The starting design is an 89-residue helical minibinder, and the modelling finds no convincing way to seat it on its target, a death domain-containing protein from Pocillopora. All structures and binding effects described here are computed, not measured.

Target sequence: MAGFNPRNRMEAFKTGKPEDKELLSLAHEIVLIWRPLGVILGLTNATLDVIDQDSPKVLNKSYDMLIKWRESLGSEATYKNLAVGLDHEIIGRHDLVEKYCHESELNA

Starting binder sequence: SALQAAIDSLGPKGKKQILIVLKKLRARMAALSEKELDSFLKYFGLSPEKMQEFVVEQMKHAIAAGENPTVEDMKKFVEKLFKKWKENA

Structure prediction before any mutation:
């Protein structure tokens, strides 16, 4: 049972909720997929339509979607739950899970 | 068009492959009733052209990640879109 355990790496998600700066950075990397990601993250089409109409630039749409997601989940808007969305089979962005959702160091 | 530009960015081999995949996507959408198609497109929040762009961008990302997606891999991705919609419709 002891020794290297890949599950410990997978359990090393950052705790808490993504901060504004992190969501803005992530928004730059999802500009082409922001609406499908929003759907997978659980936002309604009505909400996404409002964002699409009210925000003139795609970066702003992506950022506003992520902010709205965090607002809608409250305490459940965690790095782990963001990772579930990014790693979803339709989205396929495990690289962004590693970049934004994992701790930079694992406990030895 | 934005769709054509995305397709052209794949290079000659990728363009040939994605055109086969997009033909499957269009055939699947055309097989839906008008009500079903509206539901499918609204579920993803995309127009028919934007749905095609989405599939192209997924292939581009997979290529950039070194995954070397086949036509069959991309056809399976297309089927996952319809499966996801059906699971939540």

Each variant makes one edit to the baseline, meaning the best binder so far, and is compared with it.

## Variant 1: Phe77Pro

Problem: Evaluate the effect of Phe77Pro, in helix 5, on the binder's predicted affinity for the target.

Solution: Predicted affinity decreases. Neither design has a reliable pose, so contacts cannot tell us why. Proline lacks the backbone hydrogen that helps hold a helix together, and it may disturb the fold. We keep Phe77.

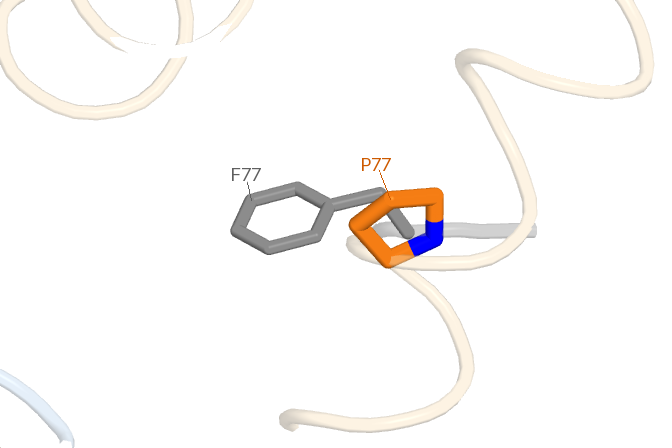
Phe77Pro, with the old binder laid onto the new pose, the old side chain gray and the new one orange; target residues, blue in the close-ups, are too distant to appear here. The close-ups each come from a single predicted structure, whose polar contacts are dashed; the discussion ignores those that don't recur across predictions.

## Variant 2: Phe54Val

Problem: Is Phe54Val, in helix 4, expected to increase affinity?

Solution: No; a decrease is expected. The binder's placement is still uncertain. Valine is smaller than phenylalanine and less suited to a helix, and either could matter. The baseline stands.

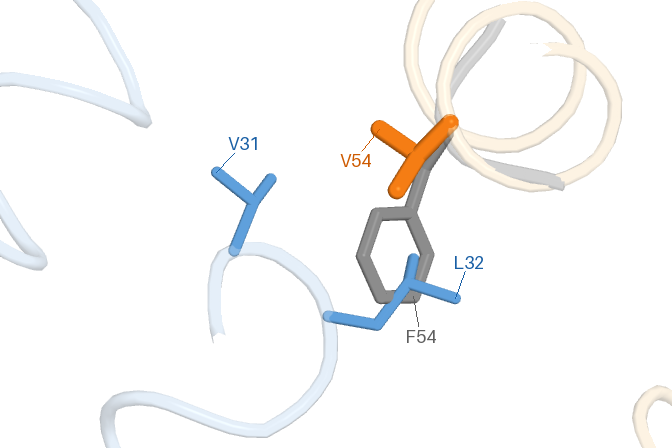
Phe54Val near target Val31 and Leu32, with the old binder superposed on the new pose.

## Variant 3: Lys84Phe

Problem: What happens to predicted affinity when Lys84Phe is introduced into helix 5?

Solution: Predicted affinity rises sharply. With lysine there is no dependable pose, whereas Phe84 settles against target Ile40, His88 and Ile90. This largely nonpolar patch would be a poor home for a charge, and the ring probably anchors the binder there. Lys84Phe enters the baseline.

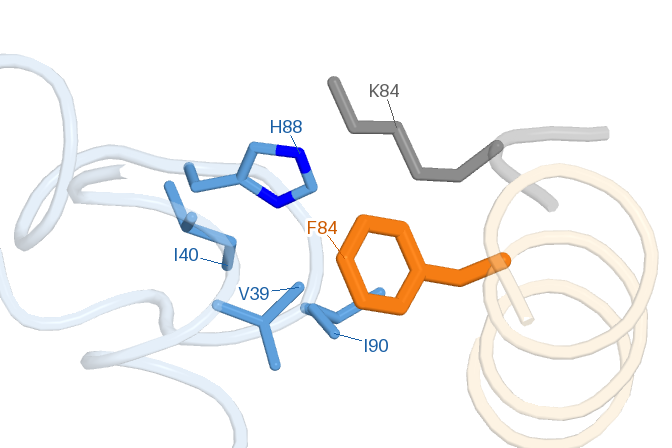
Lys84Phe with target Val39, Ile40, His88 and Ile90.

## Variant 4: Lys50Phe

Problem: Evaluate the predicted effect of Lys50Phe, in helix 4.

Solution: Modelled affinity decreases. Lysine only grazes target Leu32, and phenylalanine does no more. The contacts leave the loss unexplained, though a ring with little to cover may be a liability. Lys50 stays.

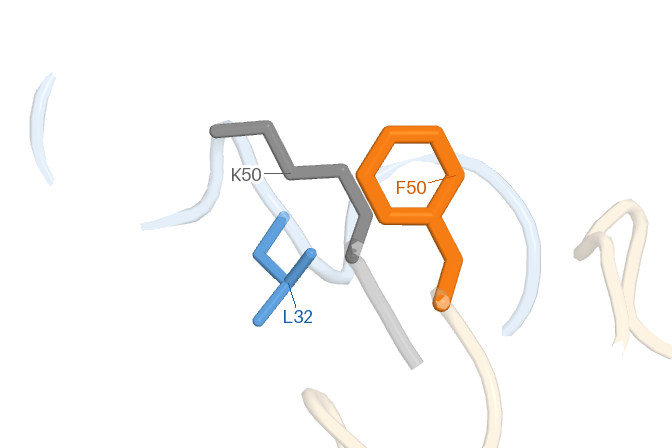
Lys50Phe beside target Leu32.

## Variant 5: Phe84Asn

Problem: Should we expect Phe84Asn to increase affinity?

Solution: No; we expect a decrease. Of the ring's three target partners, the small, polar asparagine retains only Ile90. Binder Leu46 and Glu53 also lose their hold on target Leu32. A new hydrogen bond from binder Gln58 to the backbone of target Ile90 apparently cannot compensate, and we keep Phe84.

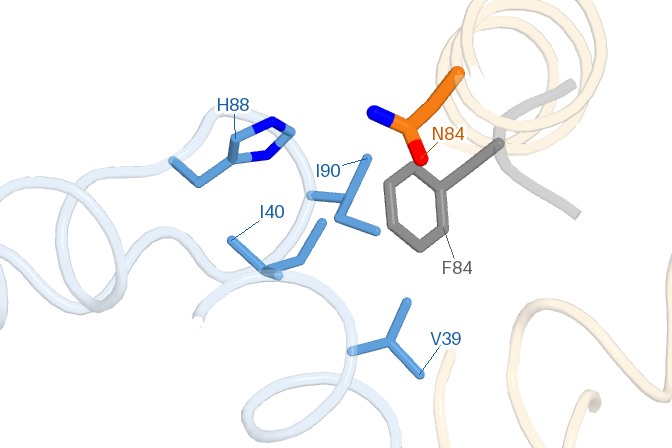
Phe84Asn with target Val39, Ile40, His88 and Ile90.

## Variant 6: Phe84Ile

Problem: What happens to predicted affinity with Phe84Ile?

Solution: Computed affinity falls. Isoleucine meets target Glu89 and Ile90, giving up Ile40 and His88, and the binder shifts. Binder Lys42 loses its salt bridge to target Asp49, and its backbone hydrogen bond moves from target Arg35 to Asn45. Binder Gly45 now bonds to that arginine, while binder Leu46 replaces Phe44 against target Pro36. Being nonpolar seems insufficient without the ring's size and shape. Phe84 remains.

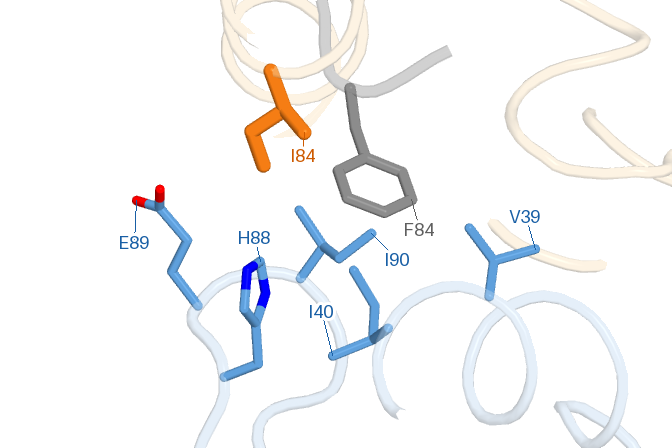
Phe84Ile among target Val39, Ile40, His88, Glu89 and Ile90.

## Variant 7: Phe44Gln

Problem: Evaluate the effect of Phe44Gln, in helix 3, on modelled affinity.

Solution: Affinity is predicted to decrease. Phe44 rests on target Pro36 and Ile90, but glutamine merely brushes target Leu32, Arg35 and Pro36. A polar amide is probably a poor cover for this nonpolar surface. The edit is dropped.

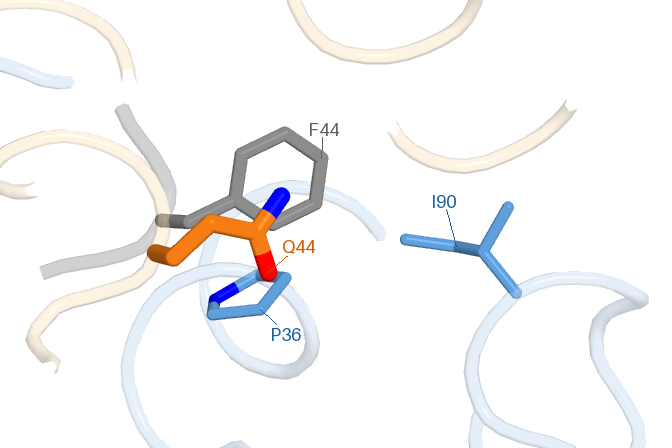
Phe44Gln with target Pro36 and Ile90.

## Variant 8: Gln58Arg

Problem: Is Gln58Arg, in helix 4, expected to strengthen binding?

Solution: Yes, an increase in affinity is expected. Glutamine hydrogen-bonds to the backbone of target Ile91; arginine instead bonds to the backbone of target Glu89 and lies against Gly92 in the same loop. Its length and hydrogen-bond donors plausibly suit the loop's carbonyl oxygens.

Changes elsewhere may contribute. The backbone of binder Tyr43 gains a hydrogen bond to target Arg35, and binder Lys50 and Phe84 gain packing against target Leu32 and Pro36 respectively, although binder Phe44 leaves target Ile90. Gln58Arg joins the baseline.

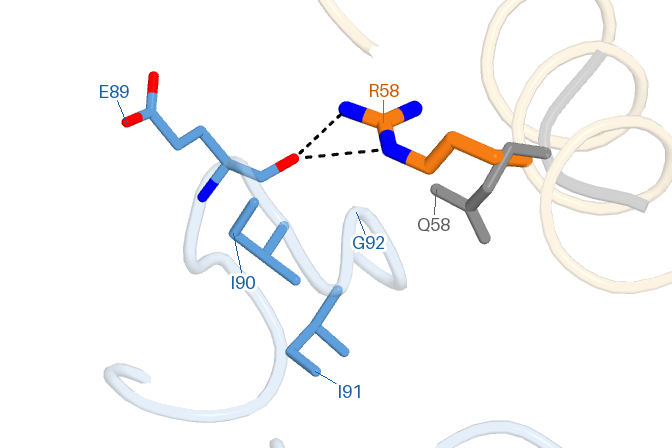
Gln58Arg alongside target Glu89, Ile90, Ile91 and Gly92.

## Variant 9: Tyr43Phe

Problem: What happens to predicted affinity when Tyr43Phe is introduced into helix 3?

Solution: Modelled affinity rises. Both residues lean on target Val39 and hydrogen-bond through their backbone to target Arg35, so the contacts do not explain the gain. Perhaps removing the hydroxyl spares a polar group from sitting near a nonpolar surface. We carry Tyr43Phe forward.

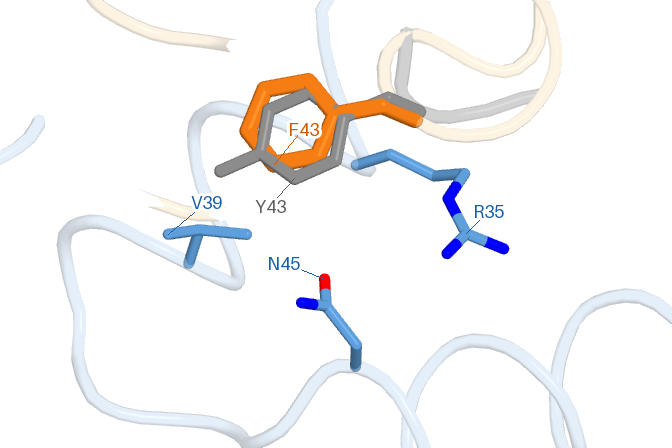
Tyr43Phe with target Arg35, Val39 and Asn45.

## Variant 10: His61Asn

Problem: Evaluate the predicted effect of His61Asn, in helix 4.

Solution: There is no discernible effect on predicted affinity. Histidine both touches target Arg93 and hydrogen-bonds to it, while asparagine keeps only the packing. That bond seems to add little, perhaps because water can replace it. The baseline keeps His61.

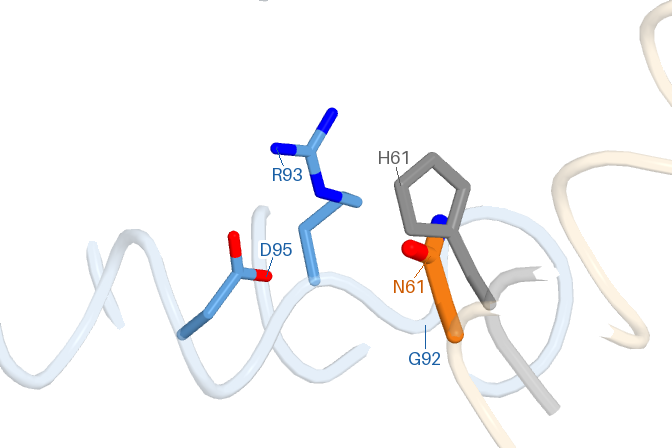
His61Asn near target Gly92, Arg93 and Asp95.

## Variant 11: Phe54Met

Problem: Is Phe54Met, in helix 4, expected to increase affinity?

Solution: No; essentially no change is expected. The side chain trades target Ile33 for Leu32. Meanwhile binder Phe43 gains contact with target Asn45, and binder Arg58 loses target Gly92. Methionine may supply nonpolar reach that valine lacks, though Phe54Val belongs to a different baseline. Phe54 stays.

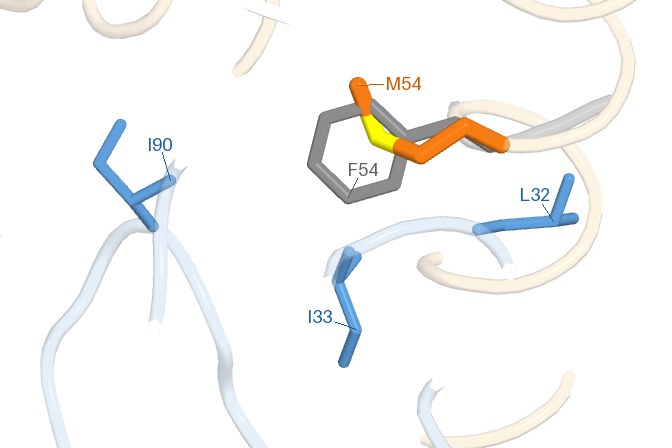
Phe54Met with target Leu32, Ile33 and Ile90.

## Variant 12: Glu53Arg

Problem: What does Glu53Arg, in helix 4, do to predicted affinity?

Solution: Computed affinity holds steady. Either side chain lies against target Leu32. Leucine is uncharged, so the contact probably relies on the carbon stem that glutamate and arginine both offer. We retain Glu53.

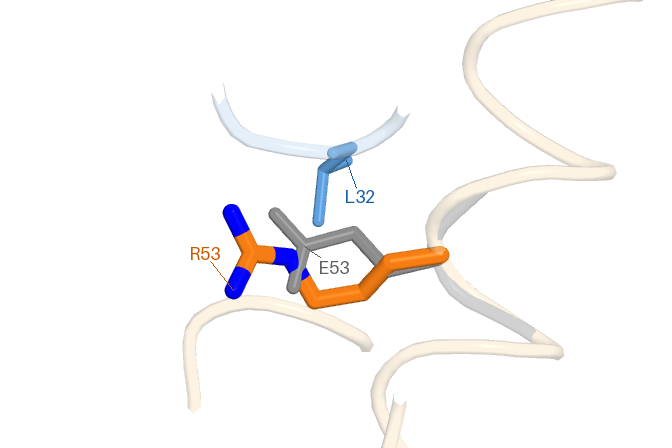
Glu53Arg beside target Leu32.

## Variant 13: Phe84Ile

Problem: Evaluate Phe84Ile again, now that the baseline includes Arg58 and Phe43.

Solution: Predicted affinity decreases steeply. Here the ring spans target Pro36, Val39, Ile40 and Ile90, while isoleucine reaches only the last two. The ring's broader footprint in this baseline may explain why the penalty exceeds that in variant 6. Phe84 is kept.

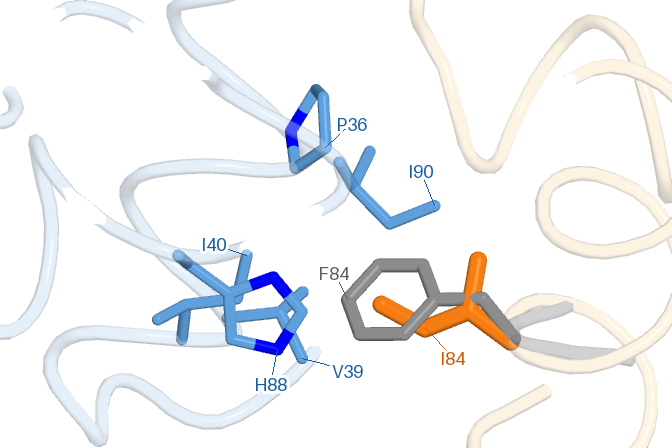
Phe84Ile with target Pro36, Val39, Ile40, His88 and Ile90.

## Variant 14: Phe44Ile

Problem: Do we expect Phe44Ile, in helix 3, to increase affinity?

Solution: No; we expect about the same affinity. Isoleucine preserves the packing against target Pro36, and binder Phe43 picks up target Asn45. Set beside the glutamine variant, this suggests that position 44 needs nonpolar character more than a ring. The baseline is unchanged.

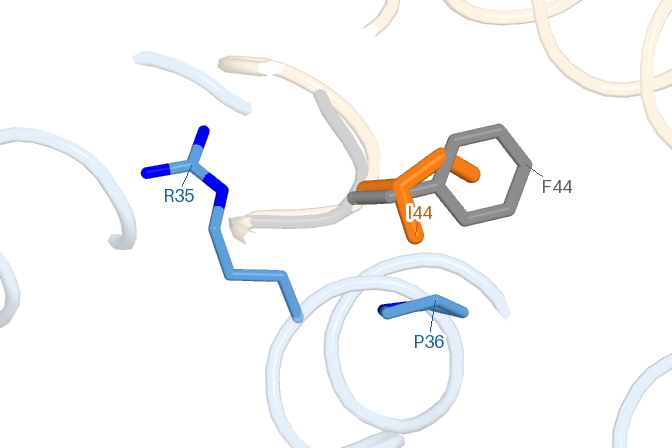
Phe44Ile next to target Arg35 and Pro36.

## Variant 15: Glu53Leu

Problem: What happens to predicted affinity when Glu53Leu is introduced?

Solution: Modelled affinity stays about level. Leucine meets target Leu32 just as glutamate does. Pairing two leucines brings no evident reward, possibly because the site remains partly exposed to water. Glu53 remains.

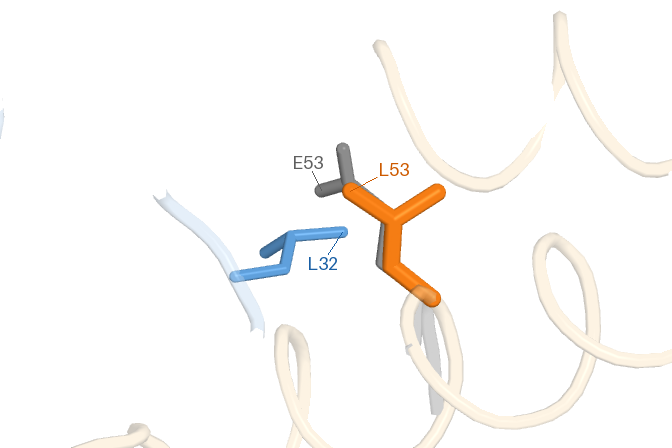
Glu53Leu with target Leu32.

## Variant 16: Ala31Gly

Problem: Evaluate the predicted effect of Ala31Gly, in helix 2.

Solution: No appreciable effect on affinity is predicted. Neither residue makes lasting contact with the target. Glycine can loosen a helix, but no such cost is apparent here. We keep Ala31.

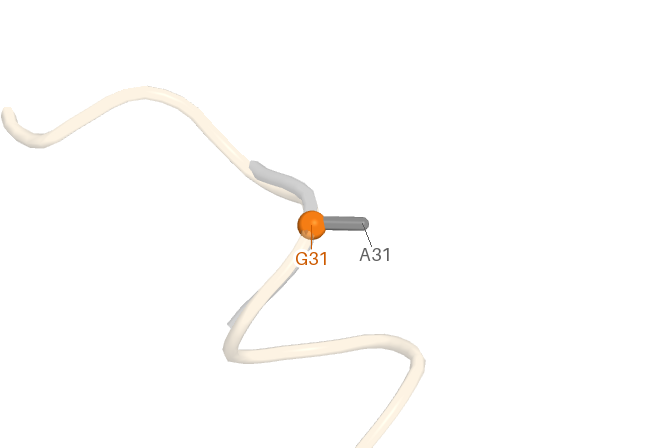
Ala31Gly, with no target residue near enough to draw.

## Variant 17: Asn88Ser

Problem: Is Asn88Ser, in helix 5, expected to raise affinity?

Solution: No; affinity is expected to stay much the same. The shorter serine loses contact with target Val39 but keeps the backbone hydrogen bond to target Asn45. The lost packing may be dispensable because binder Phe43 and Phe84 also cover that valine. Asn88 stays.

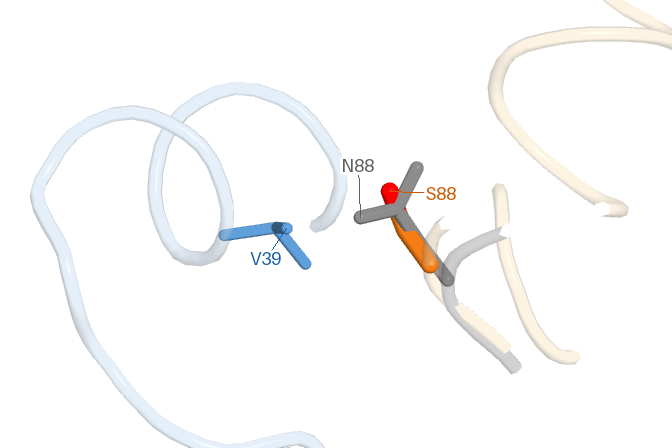
Asn88Ser near target Val39.

## Variant 18: Glu53Lys

Problem: What becomes of predicted affinity with Glu53Lys?

Solution: Predicted affinity holds steady. Lysine takes glutamate's place against target Leu32. Acidic, basic and nonpolar side chains all fare alike here, suggesting that charge matters little. The baseline stands.

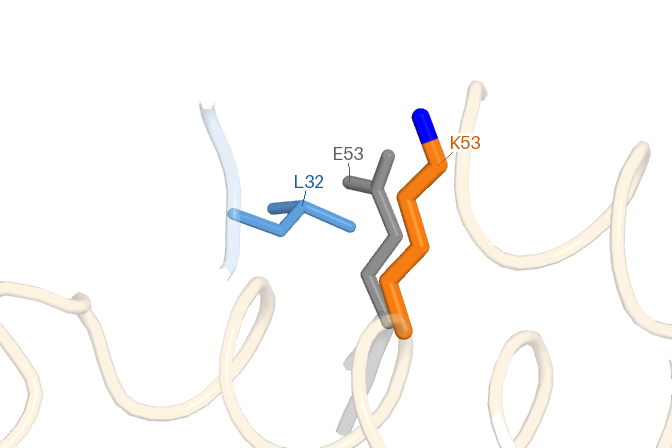
Glu53Lys beside target Leu32.

## What the target wants

The best design carries Lys84Phe, Gln58Arg and Tyr43Phe. It is predicted to bind far better than the start, with a confidently modelled interface.

Final binder sequence: SALQAAIDSLGPKGKKQILIVLKKLRARMAALSEKELDSFLKFFGLSPEKMQEFVVERMKHAIAAGENPTVEDMKKFVEKLFKFWKENA

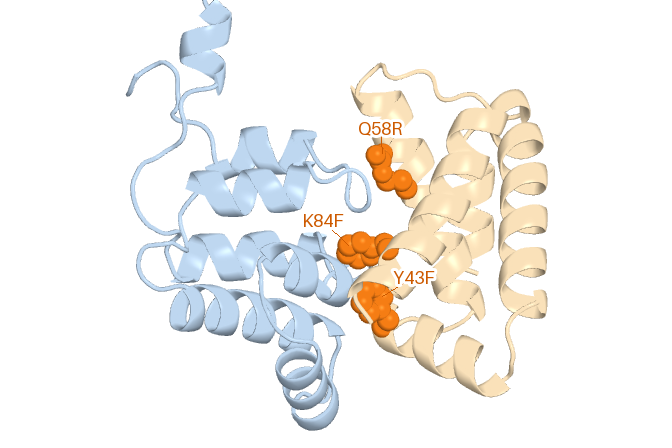
The final complex, with the target pale blue, the binder pale orange and the side chains that differ from the start as orange spheres.

Above all, the predictions favor phenylalanine at binder position 84, bridging Pro36, Val39 and Ile40 on a target helix and Ile90 in a target loop. Binder Phe77 and Leu81 also cover that loop isoleucine. Nearby, they favor phenylalanine over tyrosine at position 43, against target Val39. They accept phenylalanine or isoleucine at 44, against target Pro36, and phenylalanine or methionine at 54, beside target Leu32 and Ile33.

Among the polar contacts, the predictions prefer arginine to glutamine at position 58, where it reaches the backbone of target Glu89. Binder Lys42 and Lys80 form modelled salt bridges with target Asp49 and Glu89 respectively, though no variant isolates their worth. Binder positions 31, 53, 61 and 88 tolerate the edits tried.

The predictions argue against a smaller side chain at 84, whether polar or nonpolar, against glutamine at 44, and against phenylalanine at 50. On the less certain evidence of designs without a settled pose, they also disfavor proline at 77 and valine at 54.